The starting design is a 67-residue minibinder with three helices, set against a MarR-family DNA-binding transcriptional regulator from Allokutzneria. Its long first helix lies across several target helices and supplies most of the interface, while the other two helices and the loops add further contacts. Every structure and binding change here is computed by a model that evaluates predicted interfaces; none is measured.

Target sequence: MASGEKQVDPGFGLDMSEGGMRLAMCGRALSAATVMFHTAVADRMGLSVTDHKCLDLARRAEGPVTAGRIAELSGLSTGAVTGVIDRLERAKFVRRVRDPHDRRKVLVEVLPKDSDEYSWMFQGLRDACERAVREHGAEEIELIISYLTRMTETLHRETKRLQEHKNG

Starting design: SERFSDSEFARELRTGFIFLGALQELVLAASGVPVDFEELESKAEFLDREDQETYRALVEEIRRIAQ

This is the structural model for those sequences.
């Protein structure tokens, strides 16, 4: 159980209703569960979370991508990315190829192993999510959409406020 | 495309839920509910670099409120 009956939100000028607190705890739980799922996916593939993230970034690129681009997108150093690529290549998730327009340039290409052997994990997630949606009526879905839409708007406003405080 | 592949769908859910969770942590912190900052900070690892910067700024605001 989270800390006791705290109900005051000094920054928002509101008492949190029991329903509001339950929703907030659900958001916390959902975030934790999402991380656990993707950690389990990486583990099933024999990859660290970091290796899997870089593989995913390479997959999202349209065509083969440089190690430098992966470093840029991932936030890892180029040296760290080189190690990741080595591990991914050994596991046969990617291969290095030469840029046909510049033989000195080495690119990383995602191999079919990624989708052929492991897509079932993500297909299962999508199927389960779709089943959960179908178990609700149209009005219930619209209420959920309305709540998420308002939370999205709230995040945008709070993000803007934070950016202005940090410096503006 | 109009419909994500299954892995793209999962990735969009991951990003969305991590940020939704952080917004909820902001609300919880403002209500005096304890926040596990090691756990919260570790979730940045699952985000692209661009999203990591936004996320870290949000985590720092949550930390300020939790004090």
């Amino acid at each position: 159980m989270a800390s006791g009956e705290k109900q005051v939100d000094p920054g928002f000028g509101l008492d949190m209703s029991e329903g509001g607190m339950r929703l907030a705890m659900c958001g916390r739980a959902l975030s934790a569960a999402t991380v656990m799922f993707h950690t389990a996916v990486a583990d099933r593939m024999g990859l660290s979370v970091t290796d899997h993230k870089c593989l995913d970034l390479a997959r999202r690129a349209e065509g083969p991508v440089t190690a430098g681009r992966i470093a840029e997108l991932s936030g890892l150093s180029t040296g760290a990315v080189t190690g990741v690529i080595d591990r991914l290549e050994r596991a046969k998730f990617v291969r290095r190829v030469r840029d046909p327009h510049d033989r000195r340039k080495v690119l990383v290409e995602v191999l079919p192993k990624d989708s052929d052997e492991y897509s079932w994990m993500f297909q299962g997630l999508r199927d389960a999510c779709e089943r959960a949606v179908r178990e609700h009526g149209a009005e219930e879905i619209e209420l959920i959409i309305s709540y998420l839409t308002r939370m999205t708007e709230t995040l945008h406003r709070e993000t803007k406020r934070l950016q202005e405080h940090k410096n503006g | 495309s109009e419909r994500f592949s299954d892995s793209e769908f999962a990735r969009e859910l991951r990003t969305g839920f991590i940020f939704l969770g952080a917004l909820q942590e902001l609300v919880l912190a403002a209500s005096g509910v304890p926040v596990d900052f090691e756990e919260l900070e570790s979730k940045a690892e699952f985000l692209d670099r661009e999203d990591q910067e936004t996320y870290r700024a949000l985590v720092e605001e949550i930390r300020r409120i939790a004090q």

Each step makes one or two swaps in the current lead, the best design so far, and is compared with it.

## Step 1: S7D and L13K

Together, S7D and L13K are predicted to destabilize the complex, and both are dropped. Binder Ser7 rests against target Phe122, while Leu13, also on the first helix, grazes target Leu125 and Cys129. The variant cannot be placed reliably, so its contacts are unknown. Both swaps put charge beside nonpolar side chains, and either could be responsible.

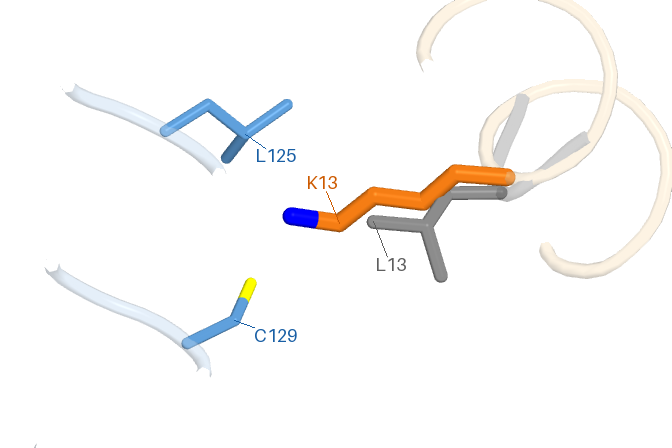
L13K laid onto the earlier pose, with the old side chain gray, the new one orange, and target Leu125 and Cys129 blue. Here and below, any dashes link polar atoms that lie close in one sampled model; the description keeps to bonds found in a majority of the models.

## Step 2: L13Y

L13Y is also a predicted loss, so the starting design remains the current lead. Again the model finds no convincing placement. The space beside target Leu125 and Cys129 may suit leucine better than a bulky ring with a polar tip.

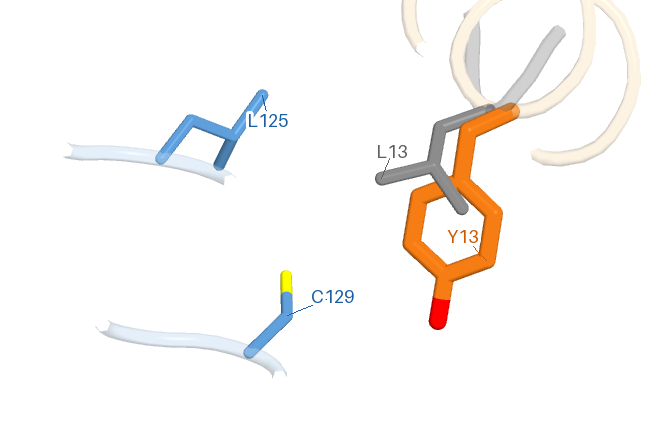
L13Y laid onto the earlier pose, beside target Leu125 and Cys129.

## Step 3: S7Y

S7Y is predicted to stabilize the complex and is carried forward. Where serine met only target Phe122, tyrosine also reaches target Arg59 and Ser119. Its broad ring probably covers surface that serine left open. That seems to outweigh losses nearby, including a hydrogen bond from the backbone of binder Ala10 to target His38.

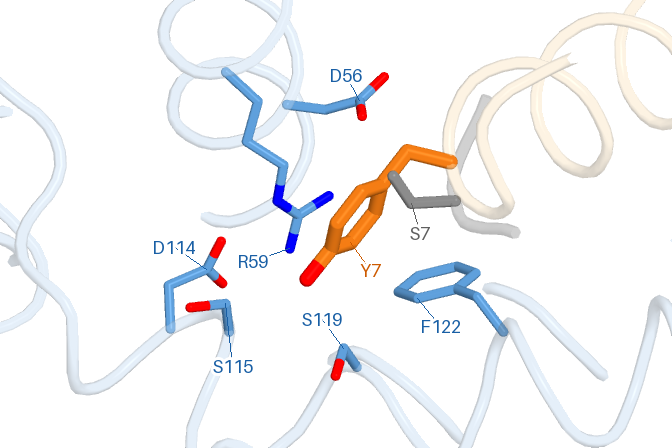
S7Y among target Asp56, Arg59, Ser119 and Phe122.

## Step 4: F9K

F9K is predicted to be severely damaging and is discarded. On the first helix, binder Phe9 lies against target Arg126 and Cys129; with lysine, no dependable arrangement emerges. Removing the ring and placing a positive charge beside an arginine could both contribute.

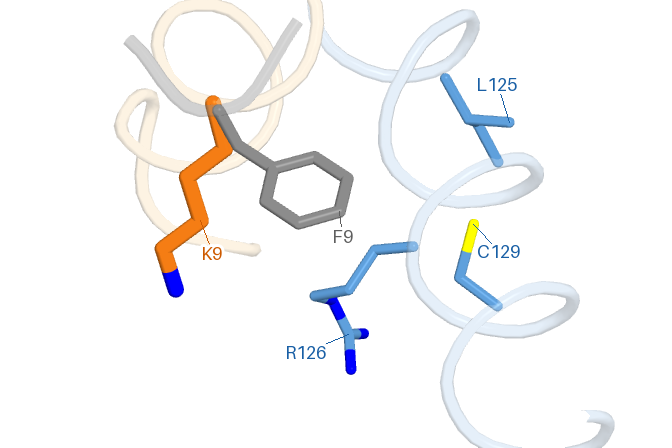
F9K with target Leu125, Arg126 and Cys129.

## Step 5: F9Y and L23F

The pair F9Y and L23F is predicted to be tolerated, without a gain, and neither is kept. Binder Tyr9 holds the same contacts with target Arg126 and Cys129, consistent with a preference for a ring there. Further along the helix, binder Phe23 retains target Met151 and Thr154 and adds Leu155. Binder Phe19 loses that same leucine, so the packing may simply be redistributed.

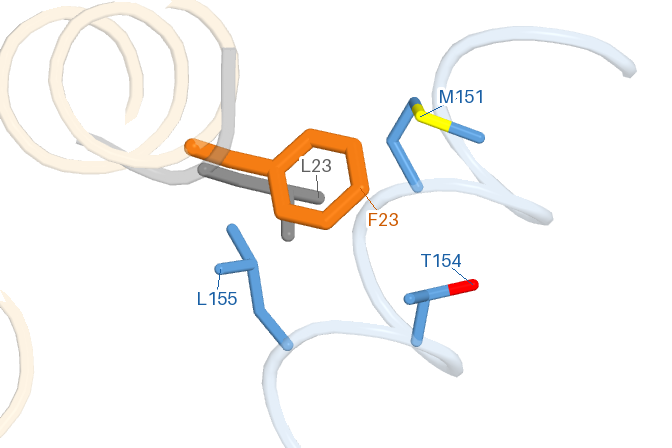
L23F beside target Met151, Thr154 and Leu155.

## Step 6: T54N

By the score, T54N is level with the current lead, which stays. Binder Thr54, on the third helix, touches target Thr159, whereas the more polar asparagine finds no lasting partner. Contacts along the binder's first helix are both gained and lost. The threonine contact appears dispensable.

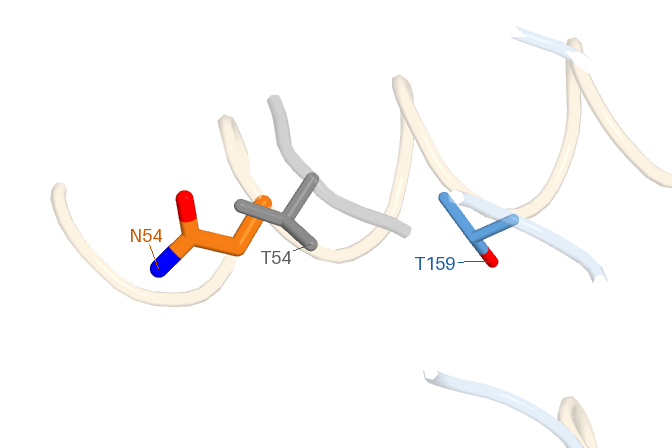
T54N near target Thr159.

## Step 7: F4L and F19L

Combining F4L and F19L gives a predicted gain, and both join the current lead. In the binder's opening loop, position 4 hydrogen-bonds to target Arg126 through its backbone, which either side chain allows. On the first helix, binder Leu19 only brushes target Leu155, where phenylalanine sat more snugly. These contacts neither explain the gain nor show which swap supplies it.

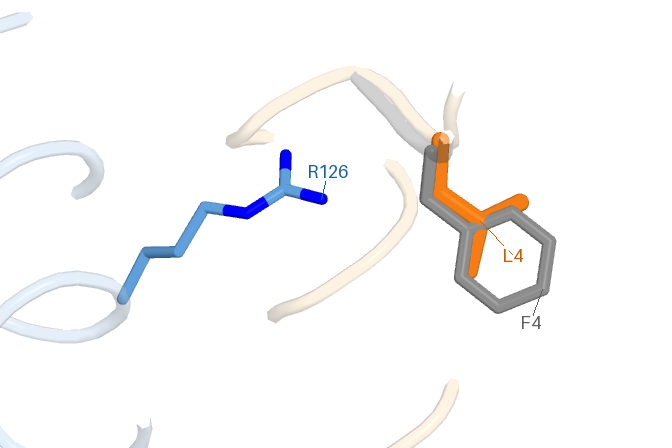
F4L next to target Arg126.

## Step 8: R3N

R3N is predicted to be neutral and is not adopted. Binder Arg3, in the opening loop, sits near the like charge of target Arg126 but forms a salt bridge with target Glu130. Asparagine merely skims that arginine. Removing a repulsion and an attraction together may leave the balance unchanged.

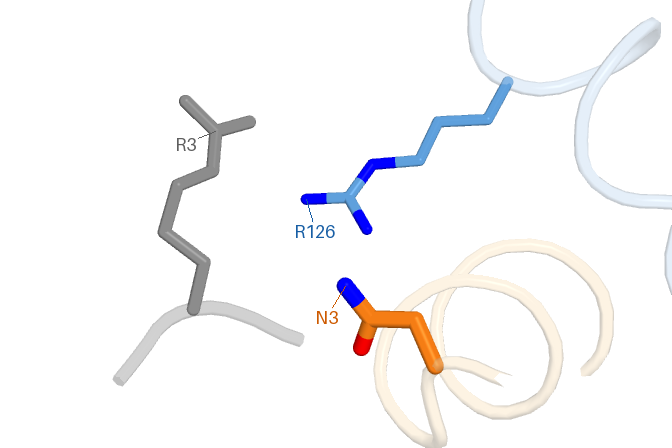
R3N near target Arg126, with the old binder laid onto the new pose.

## Step 9: E45Y

E45Y brings neither a predicted gain nor a loss, so glutamate stays. On the second helix, binder Glu45 leans on target Val49 and hydrogen-bonds to target Thr50 and, through backbone, Lys53. Tyrosine makes only glancing contact with target Thr50, Lys53 and Leu76. Shifts elsewhere may compensate: binder Tyr7 gains hydrogen bonds to target Asp56 and Arg59, although binder Arg11 loses its salt bridge to that aspartate.

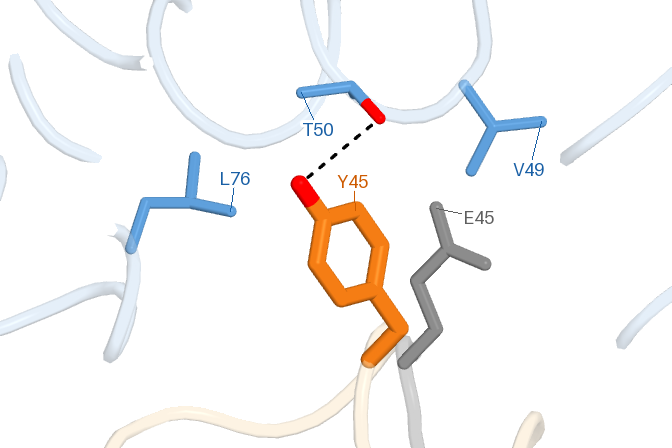
E45Y with target Val49, Thr50 and Leu76.

## Step 10: Q24G

Q24G is superior by the score and enters the current lead. Binder Gln24 lay against target Ala24 and Gly27 and hydrogen-bonded to target Tyr147; glycine keeps just a faint touch on the alanine. Nearby, binder Ser31 replaces Val33 against target Met21, and contacts with target Met151 and Thr154 are lost.

The thinner contacts do not account for the gain, and glycine usually costs a helix some stability. One possibility is that removing the side chain lets the first helix settle more comfortably against the target.

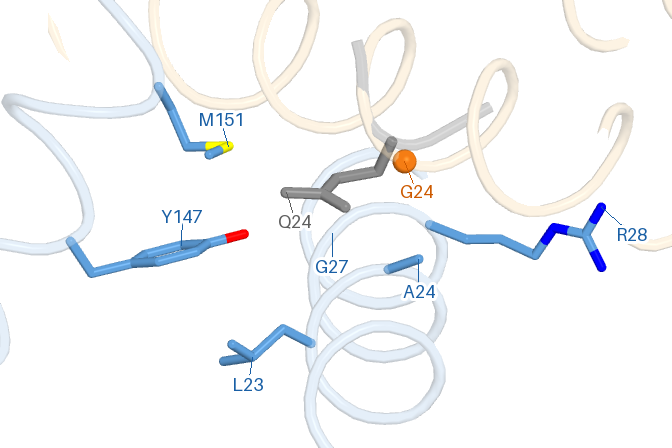
Q24G among target Ala24, Gly27, Tyr147 and Met151.

## Step 11: L19F

Restoring phenylalanine with L19F is predicted to make little difference, and leucine is retained. In this background, neither side chain holds a persistent target contact. That hints that F4L mattered more in step 7, although the intervening Q24G prevents a clean comparison.

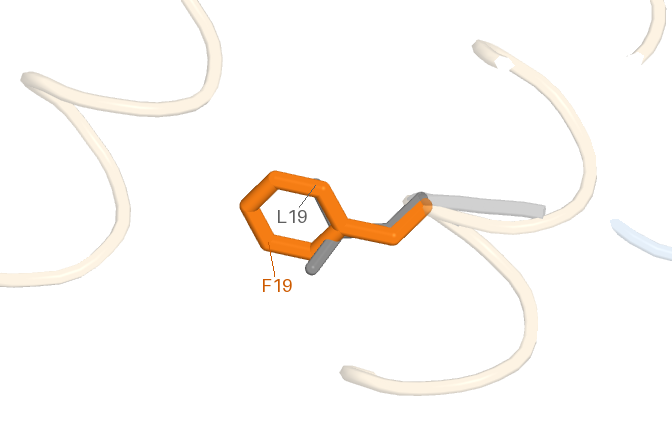
L19F, with no target residue close enough to be drawn.

## Step 12: R11S

R11S is predicted to be advantageous and is kept. Binder Arg11, on the first helix, presses against target Arg60, bringing positive charges together. Serine preserves the contact and adds a hydrogen bond, while binder Glu8 now meets the same arginine. Trading repulsion for a small, neutral hydrogen-bond partner is the likely benefit.

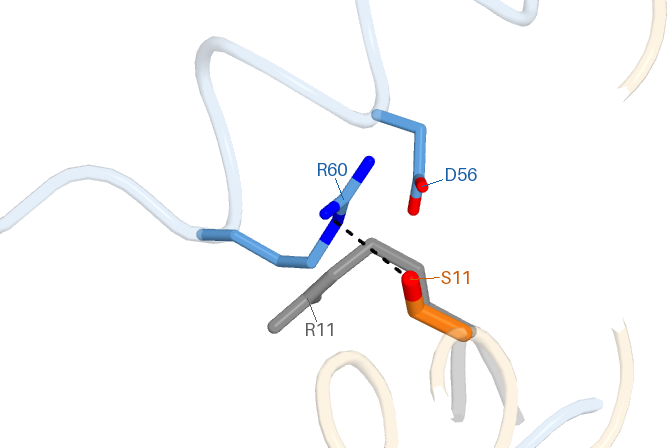
R11S beside target Asp56 and Arg60.

## Step 13: L26V

L26V is predicted to stabilize the complex, making this variant the current lead. Near the end of the first helix, binder Leu26 only grazed target Leu14. Valine nestles against both target Phe12 and Leu14, and binder Leu23 and Leu28 pick up target Phe12 and Met21, respectively. The shorter side chain apparently fits this nonpolar target loop better and helps its neighbours close in.

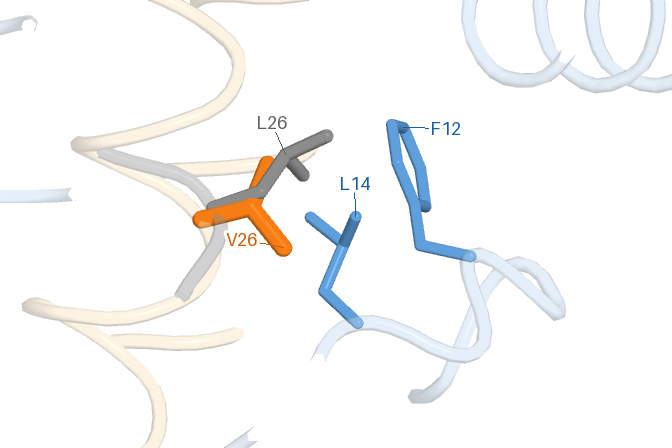
L26V with target Phe12 and Leu14.

## Step 14: A30K

A30K is predicted to be tolerated but offers no advantage, so alanine remains. Binder Ala30 touches target Met16. Lysine keeps that contact, reaches target Gly11 and hydrogen-bonds to the backbone of target Pro10. The cost of ordering a long, flexible side chain may cancel what it adds.

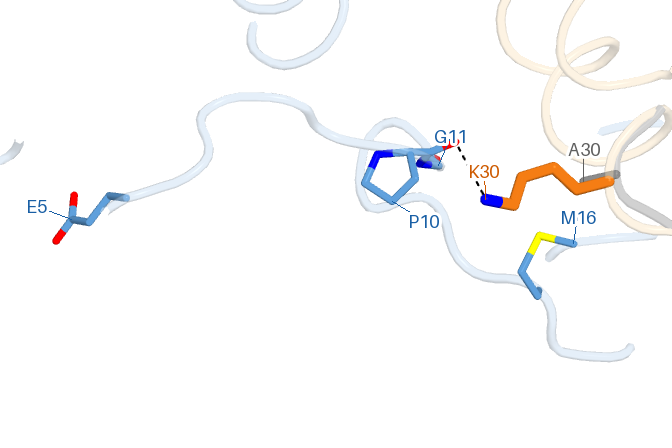
A30K near target Pro10, Gly11 and Met16.

## Step 15: L28E

L28E produces a large predicted loss and is rejected. On the first helix, binder Leu28 is cradled by target Met21, Ala24, Met25 and Arg28. Glutamate forms a salt bridge with the arginine but lets go of target Met21 and Ala24, while binder Phe17 and Ile18 lose target Thr34. The salt bridge probably cannot repay the cost of putting a charge into a largely nonpolar pocket.

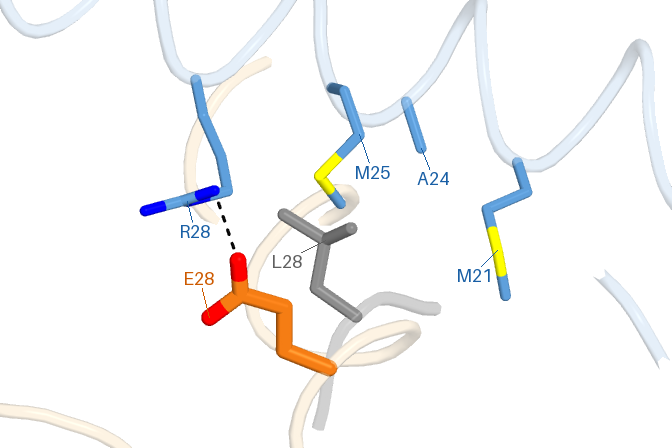
L28E among target Met21, Ala24, Met25 and Arg28.

## Step 16: E61K

E61K is inferior by the score, and glutamate is retained. Binder Glu61, on the third helix, rests on target Phe12 and Leu162, while lysine has no consistent partner. Binder Val26 also loses target Leu14. The glutamate had no salt bridge to the target, so lost packing is the more direct explanation, though charge reversal may contribute.

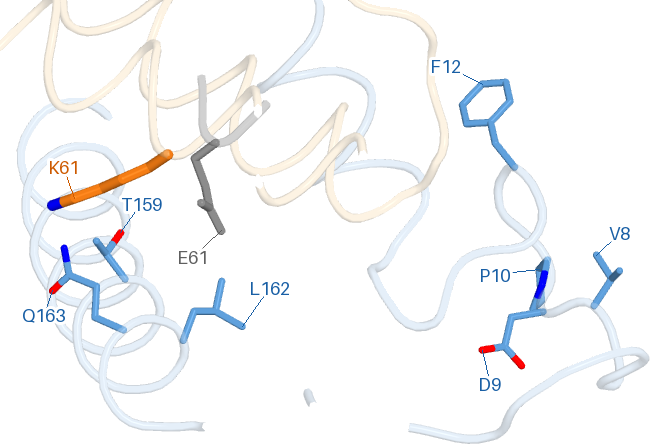
E61K with nearby target residues including Asp9, Phe12 and Leu162.

## Step 17: G21R

G21R is predicted to destabilize the complex severely and is not kept. Binder Gly21 sits where the first helix passes target Gly27, Arg28 and Ser31, touching them lightly. Arginine contacts them more fully but brings its charge close to target Arg28, and binder Lys43 loses its hydrogen bond to target Ser31. Crowding and repulsion are both plausible causes.

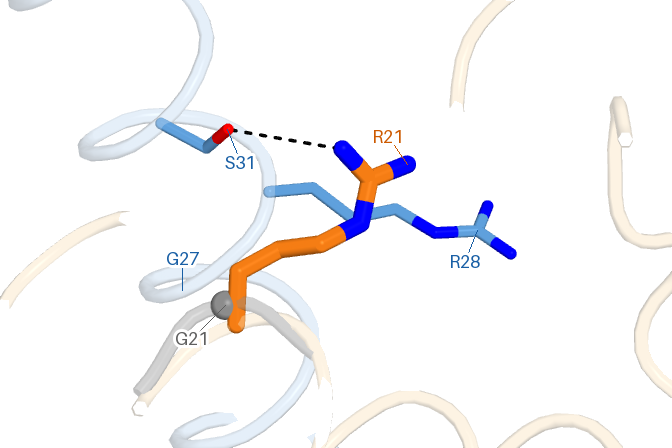
G21R beside target Gly27, Arg28 and Ser31.

## The best design

The design from step 13 ranks highest and is far superior to the start by the score. It carries F4L, S7Y, R11S, F19L, Q24G and L26V, and its interface is predicted with confidence.

Final design: SERLSDYEFASELRTGFILLGALGEVVLAASGVPVDFEELESKAEFLDREDQETYRALVEEIRRIAQ

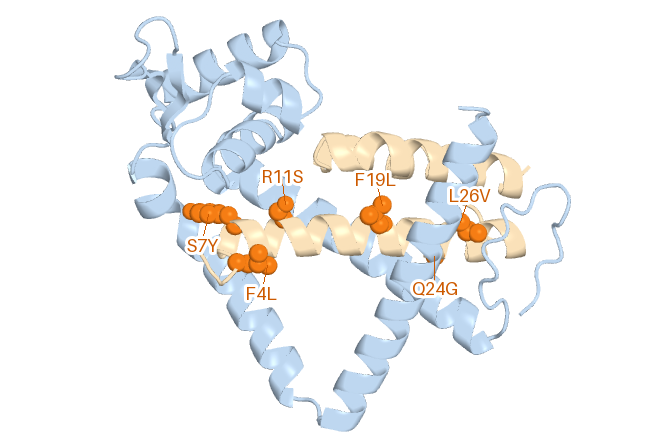
The final complex, with the target pale blue, the binder pale orange, and side chains that differ from the start as orange spheres.

## What this target wants

The predictions favor an interface carried by the binder's first helix. At its beginning, they favor aromatic rings: tyrosine at 7 against target Arg59 and Phe122, and phenylalanine or apparently tyrosine at 9 against target Arg126 and Cys129. Position 11 does better with a small polar residue facing target Arg60, and leucine is the best residue tried at 13.

Further along, close nonpolar fit seems to matter most. The model prefers glycine at binder positions 21 and 24, valine at 26 against target Phe12 and Leu14, and leucine at 28 beside target Met21 and Met25. On the third helix, it favors glutamate over lysine at 61.

Binder Asp6, Arg14, Glu25 and Asp48 supply modelled salt bridges, and Phe17 and Phe46 add packing, but none was varied. Binder positions 3, 19, 30, 45 and 54 each tolerate the single swap tried.

The predictions argue against new charges on nonpolar patches, positive side chains facing target Arg28 or Arg60, lysine in place of the ring at 9, and bulk where the helices pass closely. Extra contacts alone do not ensure a predicted gain: the side chain's size and charge must also suit the site.